# Fitting an antibody to an FeS cluster biogenesis protein

The target was an FeS cluster biogenesis domain-containing protein from Alicyclobacillus, possibly a single domain of it, and the binder was an antibody Fv. No experimental measurements were used, so every structure and binding effect here is a computational prediction.

Target sequence: MMMMLLTERCSHQLSKVQLAKDSYIRLSAEYEGGGCGCSVAVQMKVDERISEDECSVANGISFLMDKHSQAVLGDSVFELDFKDHLGYVLKTPNETLAYGIRLEQ

Starting design: VH: EVQLVESGGGLVQPGGSLRLSCAASGYISSRSAINWVRQAPGKGLEWVGDILLNAGFTNYNQNFKDRFTISRDKSKNTAYLQMNSLRAEDTAVYYCARTGGPTPDKENEFYWGQGTLVTVSS VL: DIQMTQSPSSLSASVGDRVTITCRASESISSNEINKLNWFQQKPGKAPKLLIYSASTLLSGVPSRFSGSGSGTDFTLTISSLQPEDFATYYCHQSKSKTGAFGQGTKVEIK

Here is the predicted structure of the unmutated complex.
């Protein structure tokens, strides 16, 4: 089960994005493997919901994660932050999962 | 603080099977992966495959995928390399190596175990 | 898959010499402006040890006589003043693709 939390910085940054009515923000994760560095890649994009998506609402914004990405990241409470020098930052209570994330249209 | 202990190497006859283990200690994140890398005597390093330890996704060097299987026991933080239909050319030291740190600033760390010798010979 | 070619395959040098090892990738191994190129050192009977990641970033604890340079497809490992403990085989490794690849290795022998 996915639960999304937003920091104030992230909420503010997302308020600047004009989302179409009924648009969602999809978090995607892939296992890339094969070397020194991050084995898991995380992306954000504006997308439409499909029936198999997990959905979490945070500060009036709906976030999606498909079954594959849930399997890669596991069940957790995810916190999304934003920092001027790093872009979006995805965290759990135990770790920072990704930074430098950009929202793709 | 991550430690890796390989075990299960030994002498086996051609056509036989052997399972290697790689036990990882320390913090294991959703991004932690175990790589299997082998080195035949006097030869270079050859990547065999890897596994995302918590989620269980795998990748294989295609030269091995029909004979070798990578798996894990999440409760023991242990990855396995099952080797079947072994041949003389599979004789090598088999290393496991961990990638993926608990934070992105540690994700470039690459920790190796000490290796376990597999000898395939009559 | 990406092919990694090291040169030379072996070399002999004296203590104090400057040593240069090259590694060429069959296609660019840059991703998001980061070169996905690592250098490992392996001494006889020991596991490999990471020296340099991202082409030029020295891992903490690695002596400053080691340095890495290059981008795209052409990369270089340099030892500015060879020491007796630097007798080893050096491997480049790319981490851009799902299936990593090692160079064939360069054996550095002390004269």
């Amino acid at each position: 089960m996915m639960m999304m939390l937003l920091t104030e910085r992230c909420s503010h940054q997302l308020s600047k994005v004009q989302l179409a009515k009924d648009s969602y923000i999809r978090l995607s994760a892939e296992y890339e493997g094969g070397g020194c560095g991050c084995s898991v890649a995380v992306q954000m994009k504006v997308d439409e919901r499909i029936s198999e998506d997990e959905c979490s609402v945070a500060n009036g914004i709906s976030f999606l994660m498909d079954k594959h990405s849930q399997a890669v990241l596991g069940d957790s409470v995810f916190e999304l932050d934003f920092k001027d020098h790093l872009g979006y930052v995805l965290k759990t209570p135990n770790e920072t999962l990704a930074y430098g994330i950009r929202l793709e249209q | 603080e991550v430690q890796l202990v390989e075990s299960g190497g030994g002498l086996v006859q051609p056509g036989g099977s052997l399972r290697l283990s790689c036990a990882a200690s320390g913090y294991i994140s959703s991004r932690s992966a175990i790589n299997w890398v082998r080195q035949a005597p006097g030869k270079g390093l050859e990547w065999v495959g890897d596994i995302l330890l918590n989620a269980g996704f795998t990748n294989y060097n295609q030269n091995f995928k029909d004979r070798f299987t990578i798996s894990r026991d999440k409760s023991k933080n242990t990855a396995y390399l099952q080797m079947n239909s072994l041949r003389a050319e599979d004789t090598a030291v088999y290393y496991c190596a961990r990638t993926g740190g608990p934070t992105p600033d540690k994700e470039n760390e690459f920790y190796w175990g000490q290796g376990t010798l597999v000898t395939v010979s009559s | 898959d990406i092919q990694m070619t090291q040169s030379p395959s072996s070399l002999s040098a004296s203590v104090g010499d400057r040593v240069t090892i090259t590694c060429r990738a069959s296609e660019s191994i840059s991703s998001n402006e980061i070169n996905k190129l690592n250098w490992f050192q392996q001494k006889p009977g020991k596991a490999p040890k990471l020296l340099i990641y991202s082409a030029s970033t020295l891992l903490s604890g690695v002596p400053s006589r080691f340095s890495g340079s290059g981008s795209g497809t052409d990369f270089t490992l340099t030892i500015s003043s060879l020491q007796p403990e630097d007798f080893a085989t050096y491997y480049c490794h790319q981490s851009k693709s799902k299936t990593g690849a090692f160079g064939q290795g360069t054996k550095v022998e002390i004269k």

Residues are numbered sequentially along each chain, without an antibody numbering scheme.

The heavy chain made most of the starting contacts. In CDR-H1, heavy S29 and S30 hydrogen-bonded to target E95, while heavy R31 lay against target V40 and L97. Heavy A33, D50, L52 and F57 gathered around target Y31, with F57 also covering the helical target residues H68, A71 and V72. CDR-H3 and CDR-L3 met the target's glycine- and cysteine-rich loop, E32 to S39. Each round altered the working design, meaning the best one found up to then.

## Round 1: Heavy F57Y

With heavy F57Y, the binder was predicted to grip the target less well. The CDR-H2 phenylalanine had rested against target Y31, H68, A71 and V72. Tyrosine kept Y31 and H68 but lost A71 and V72, and its hydroxyl found no hydrogen-bond partner on the target. A polar tip probably suited this largely hydrophobic patch less well than a plain ring. Heavy F57 stayed.

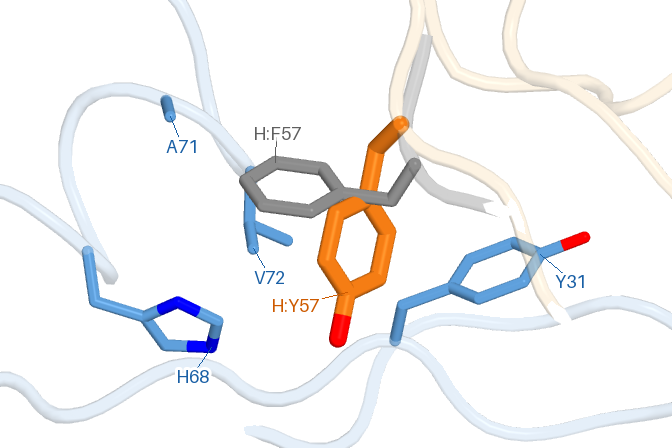
Heavy F57Y beside target Y31, H68, A71 and V72, with the old side chain in gray, the new one in orange and target residues in blue. The close-ups each come from a single predicted structure, whose polar contacts are dashed; the text goes by what most predictions agree on, which may be fewer bonds.

## Round 2: Heavy R31L

For heavy R31L, computed binding to the target was higher. Arginine at this CDR-H1 position had touched target V40 and L97 without forming a salt bridge. Leucine kept those contacts and added target L73, although heavy T99 lost touch with target G35. A branched hydrocarbon likely matched this nonpolar cluster better than a charged side chain, which is costly to take out of water. R31L entered the working design.

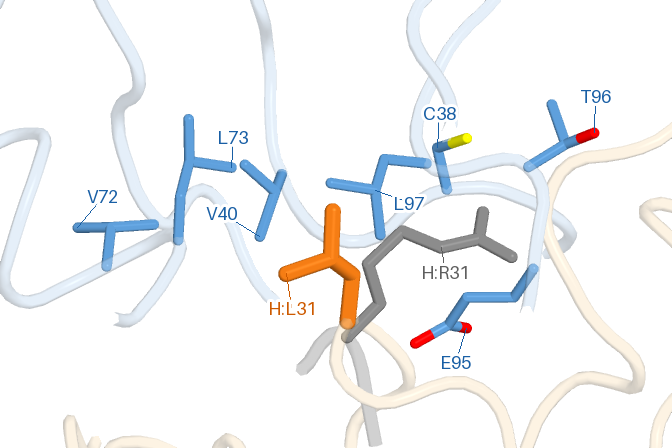
Heavy R31L among target V40, V72, L73 and L97.

## Round 3: Heavy S30Y + P102M

Our calculations indicated that heavy S30Y + P102M disfavored complex formation. In CDR-H1, tyrosine retained the backbone hydrogen bond to target E95 and leaned on target L73 and G74, but gave up serine's side-chain bond to E95. In CDR-H3, proline had touched target L97, whereas methionine only grazed target G37.

Heavy Y27 also lost its bond to target E95, heavy L31 its contact with target L73, and heavy E107 its packing against target Y99. The bulky ring may have unsettled CDR-H1, but this round could not separate the substitutions. Neither was kept.

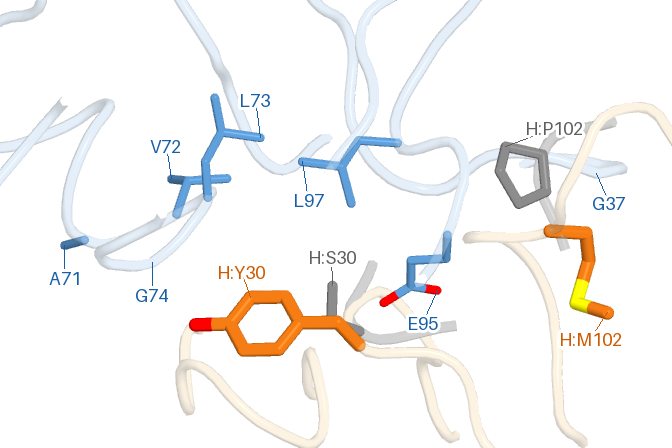
Heavy S30Y + P102M with target G37, L73, G74, E95 and L97.

## Round 4: Heavy S30K

With heavy S30K in place, predicted binding was about the same as for the working design. Lysine also gave up the side-chain bond to target E95 while keeping the backbone one, but it hydrogen-bonded to the backbone of target L73 and lay along target L97.

Heavy L31 gained a backbone bond to target S39, and heavy T99 engaged target G34. Against that, heavy L31 lost target L73 and heavy P102 lost target L97. Gains and losses seemed to cancel, and serine remained.

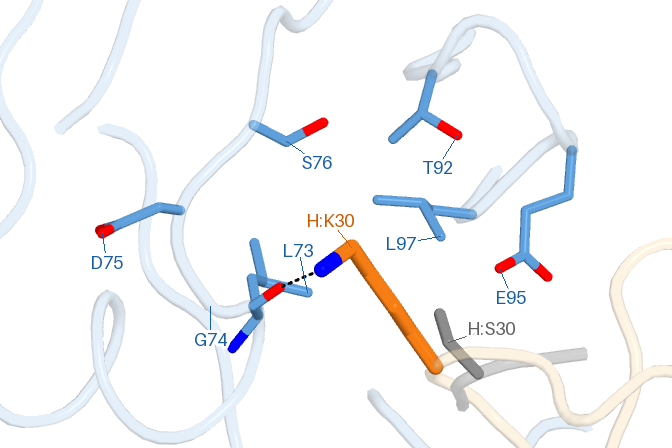
Heavy S30K near target L73, E95 and L97.

## Round 5: Heavy D50Y

Had heavy D50Y gone ahead, the working design would have been by far the better predicted binder. The CDR-H2 aspartate had accepted hydrogen bonds from target Y31 and the backbone of target G34. Tyrosine merely rested against Y31.

Some contacts formed elsewhere, including a bond from light H93 to the target G34 backbone, but heavy Y27, L52 and E107 lost interactions with target E95, V40 and Y99, respectively. A large ring apparently could not replace a compact carboxylate, and it seemed to shift the wider interface. Heavy D50 was retained.

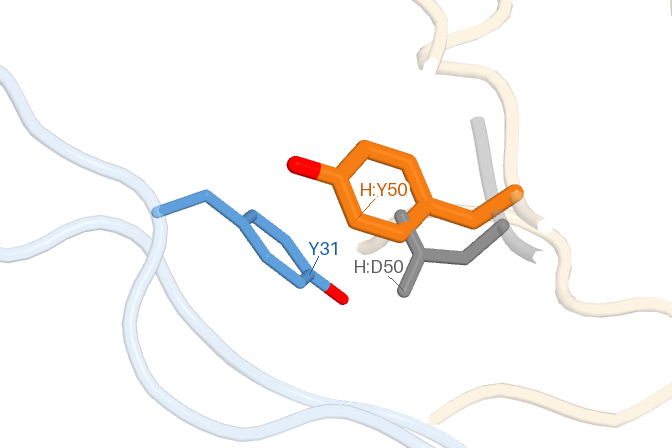
Heavy D50Y beside target Y31, with the old binder laid onto the new pose.

## Round 6: Heavy T58S + P102M

The next change was heavy T58S + P102M, and the predicted outcome was essentially unchanged binding. At heavy 58 in CDR-H2, threonine and serine alike only brushed target Y31. Methionine at heavy 102 lost proline's contact with target L97 and found no lasting replacement.

That contact therefore looked dispensable, which pointed toward S30Y as the likelier problem in round 3, though neither pair isolated it. The working design was left as it was.

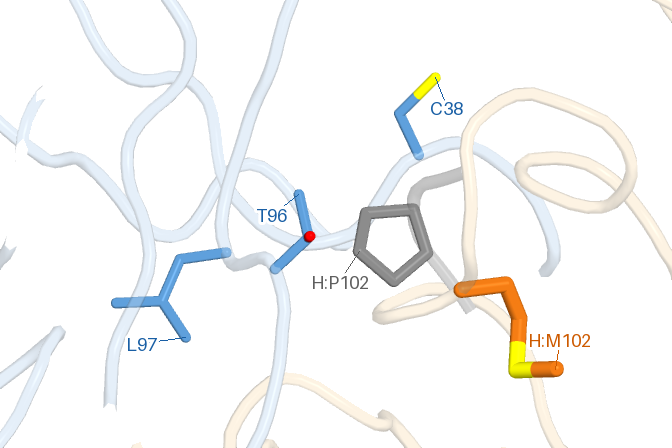
Heavy P102M near target C38, T96 and L97.

## Round 7: Light S97Y

With light S97Y, the binder was expected to hold the target about equally well. This CDR-L3 serine had only skimmed target E32 and G33, and tyrosine made no persistent contact. At the rim of the interface, the larger side chain apparently had nothing to settle against. It was not adopted.

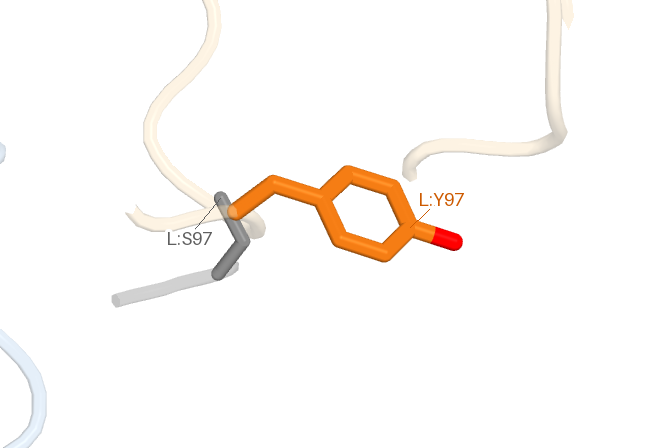
Light S97Y, with no target residue close enough to be drawn.

## Round 8: Heavy S30A + T99V

For heavy S30A + T99V, modelled binding was lower. Alanine preserved only the backbone bond to target E95 and, unlike lysine, offered nothing in exchange for serine's hydroxyl. In CDR-H3, valine sat against target C36 and G37 just as threonine had, while heavy E107 lost its packing against target Y99.

Each substitution removed a hydroxyl near polar target groups. The lost bond to E95 was the more visible cost, but valine may have contributed. Both were discarded.

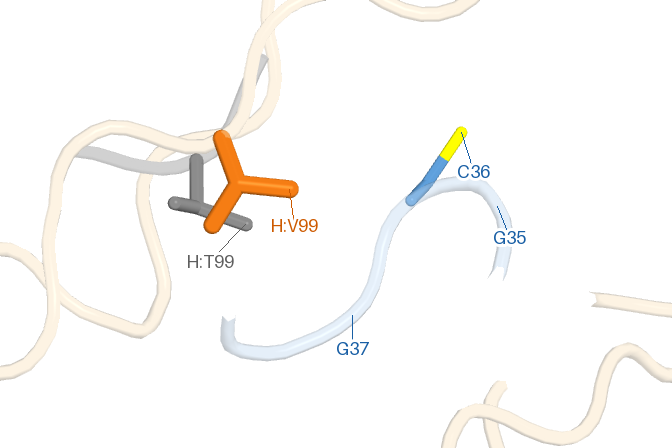
Heavy T99V against target G35, C36 and G37.

## Round 9: Heavy K106T + light G100S

The calculations indicated that heavy K106T + light G100S favored complex formation. Neither the CDR-H3 position nor the CDR-L3 position made sustained contact with the target, before or after, so the contacts did not explain the gain. An indirect effect on loop shape or charge was possible. Both substitutions were carried forward, with their separate contributions unknown.

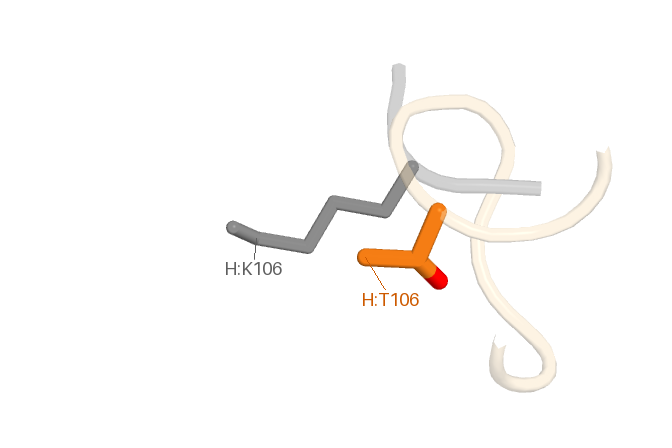
Heavy K106T, with no target residue near enough to be drawn.

## Round 10: Heavy S30K + F110W

With heavy S30K + F110W in place, predicted binding was stronger than for the working design. Lysine again traded the side-chain bond to target E95 for a bond to the target L73 backbone and contact with target L97. At the end of CDR-H3, phenylalanine had touched target C36, whereas tryptophan lay against target G35. Glycine leaves its backbone exposed, which can suit a broad, flat ring.

Heavy L31 gained a backbone bond to target S39, heavy D50 packed against target Y31, and heavy T99 bonded to the target C36 backbone. Because S30K alone had been neutral on an earlier design, tryptophan or the combination may have made the difference, but F110W was never tried alone. Both joined the working design.

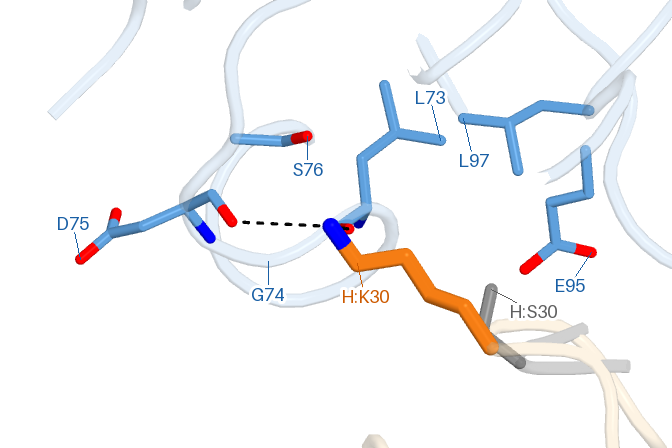
Heavy S30K alongside target L73, D75, E95 and L97.

## Round 11: Heavy A33W + light S97K

Adopting heavy A33W + light S97K would have given a far poorer predicted binder than the working design. The CDR-H1 alanine had sat against target Y31, while light S97 had been at the fringe of target E32. The variant could not be placed reliably on the target, so no new contacts could be read.

Crowding by tryptophan near Y31 was a plausible cause, especially as light 97 had tolerated tyrosine, but lysine's part remained unknown. The pair was dropped.

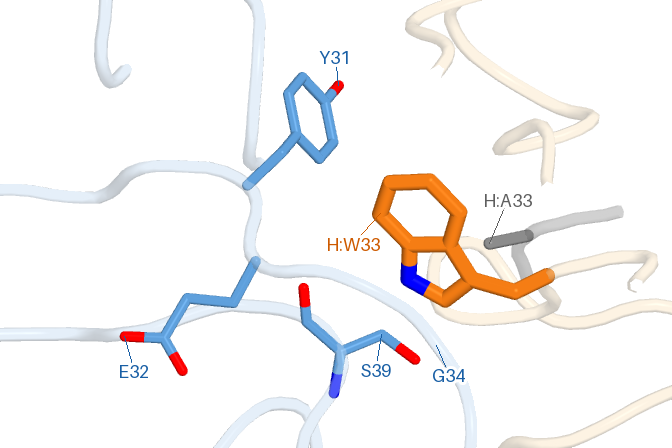
Heavy A33W with target Y31, E32, G34 and S39.

## Round 12: Heavy L52E + P104F

The binder next received heavy L52E + P104F, and the computed outcome was a steep decline in binding. Heavy L52 in CDR-H2 had nestled against target Y31 and V40, and heavy P104 in CDR-H3 against target Y99. Again, no trustworthy arrangement of the complex emerged.

Glutamate would have brought charge to a hydrophobic contact, while phenylalanine would have added bulk and removed proline's restraint on the loop. Either could have been responsible, and neither was kept.

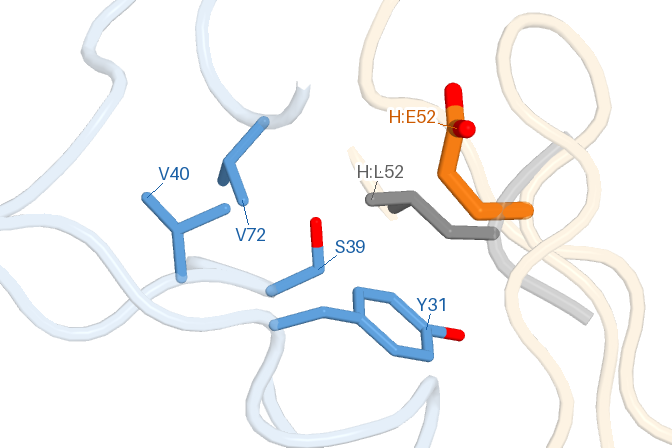
Heavy L52E near target Y31, S39, V40 and V72.

## Round 13: Heavy A55R + F57Y

With heavy A55R + F57Y, the binder was predicted to grip the target far less well. Arginine in CDR-H2 replaced alanine's nonpolar contact with target V72 by a hydrogen bond to the target A71 backbone. Tyrosine kept target Y31, A71 and V72 this time but lost H68.

Heavy T99 exchanged its hold on target C36 for a bond to the target G34 backbone, heavy L31 lost target L73, and light K98 reached target E30. F57Y had already fared worse alone, and arginine may have compounded the problem by bringing charge to the same patch. The working design stood.

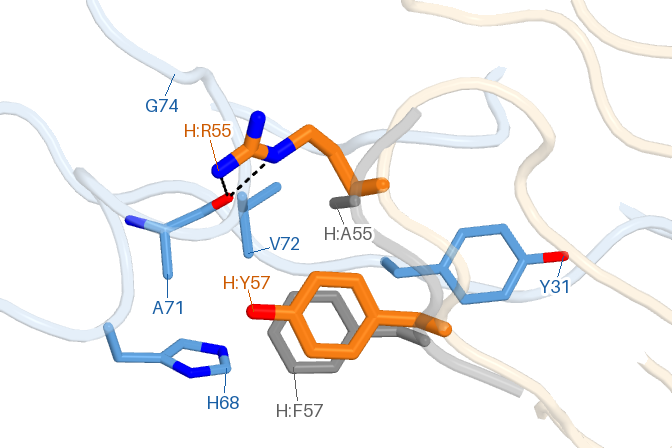
Heavy A55R + F57Y facing target Y31, H68, A71 and V72.

## Round 14: Heavy K30R + L31R

For heavy K30R + L31R, predicted binding was lower. Heavy R30 kept lysine's interactions, added a bond to the target D75 backbone and lay against target E95. Heavy R31 bonded to the backbones of target G37 and T96 and still touched L97, but surrendered leucine's contacts with V40 and L73.

Heavy T99 shifted from target C36 and G37 to G34, while light H93 and S95 gained contacts with the same loop. In keeping with round 2, the new polar bonds probably did not repay the lost hydrophobic fit, although K30R's own effect was unresolved. Neither substitution was retained.

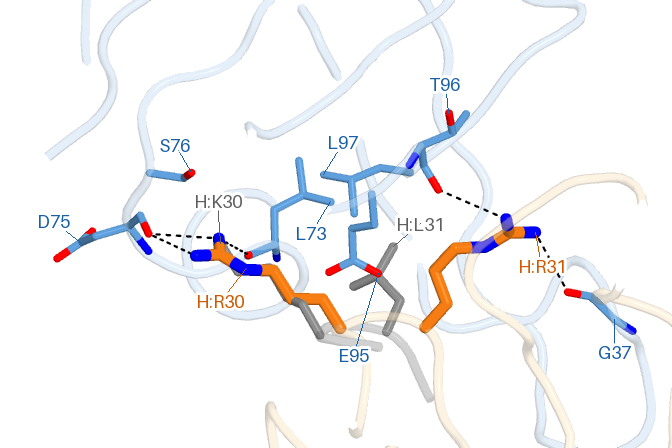
Heavy K30R + L31R among target G37, L73, D75, E95, T96 and L97.

## Round 15: Heavy A55L + F57V

Our calculations indicated that heavy A55L + F57V strongly disfavored complex formation. Alanine had met target V72, and phenylalanine had spanned target Y31, H68, A71 and V72. The variant's position on the target was too uncertain to interpret.

Both replacements were hydrophobic, so shape probably mattered: leucine may have crowded the helix, and valine may have been too short to stand in for the ring. Both were set aside.

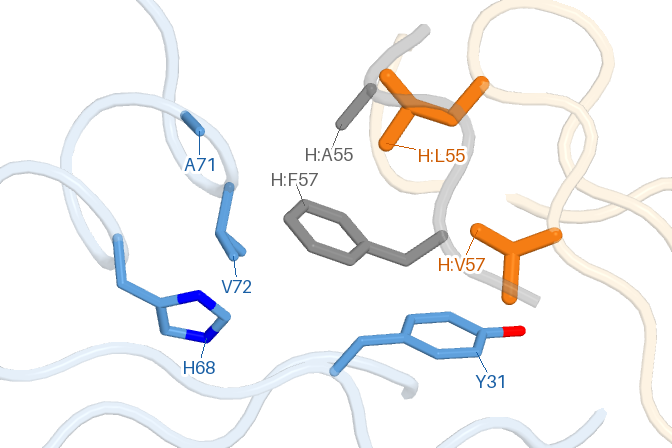
Heavy A55L + F57V with target Y31, H68, A71 and V72.

## The final design

The best design overall came from round 10 and carried heavy S30K + R31L + K106T + F110W and light G100S. It was predicted to bind far better than the starting design, with a confidently modelled interface.

Final design: VH: EVQLVESGGGLVQPGGSLRLSCAASGYISKLSAINWVRQAPGKGLEWVGDILLNAGFTNYNQNFKDRFTISRDKSKNTAYLQMNSLRAEDTAVYYCARTGGPTPDTENEWYWGQGTLVTVSS VL: DIQMTQSPSSLSASVGDRVTITCRASESISSNEINKLNWFQQKPGKAPKLLIYSASTLLSGVPSRFSGSGSGTDFTLTISSLQPEDFATYYCHQSKSKTSAFGQGTKVEIK

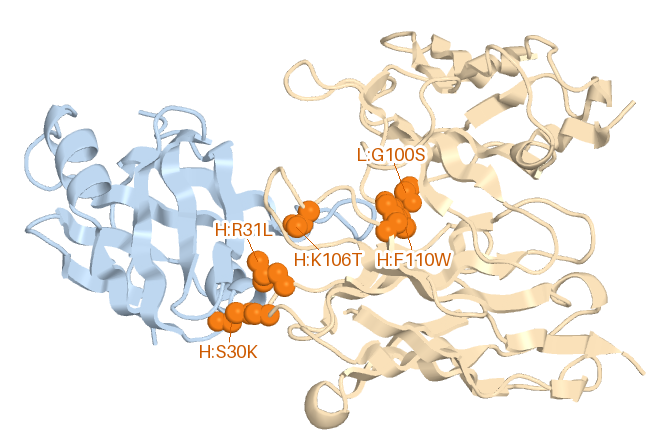
The whole final complex, with the target in pale blue, the binder in pale orange and side chains that differ from the start as orange spheres.

## What this target wants from a binder

The predictions favored hydrophobic side chains of the appropriate shape against the target's nonpolar surface. Leucine at heavy 31 suited target V40, L73 and L97 better than arginine. Around target Y31 and the helix bearing V72, the preferred set was small alanines at heavy 33 and 55, leucine at heavy 52 and phenylalanine at heavy 57, though only the last was tested alone.

Among polar contacts, they favored a compact aspartate at heavy 50, bonding to target Y31 and the G34 backbone. Heavy Y27, S29 and the backbone of heavy 30 held target E95, and heavy 30 did best with serine or lysine, whose side chains made hydrogen bonds of their own. Heavy T99, E107 and W110 lined the target's glycine-rich loop, and heavy P104 and E107 met target Y99. Heavy T106 and light S100 helped as a pair for reasons the contacts did not reveal.

The predictions argued against tyrosine at heavy 50 or 57 and, more tentatively, against added bulk or charge around target Y31 and V72. Changes at marginal contacts such as heavy 58 and light 97 offered no predicted gain.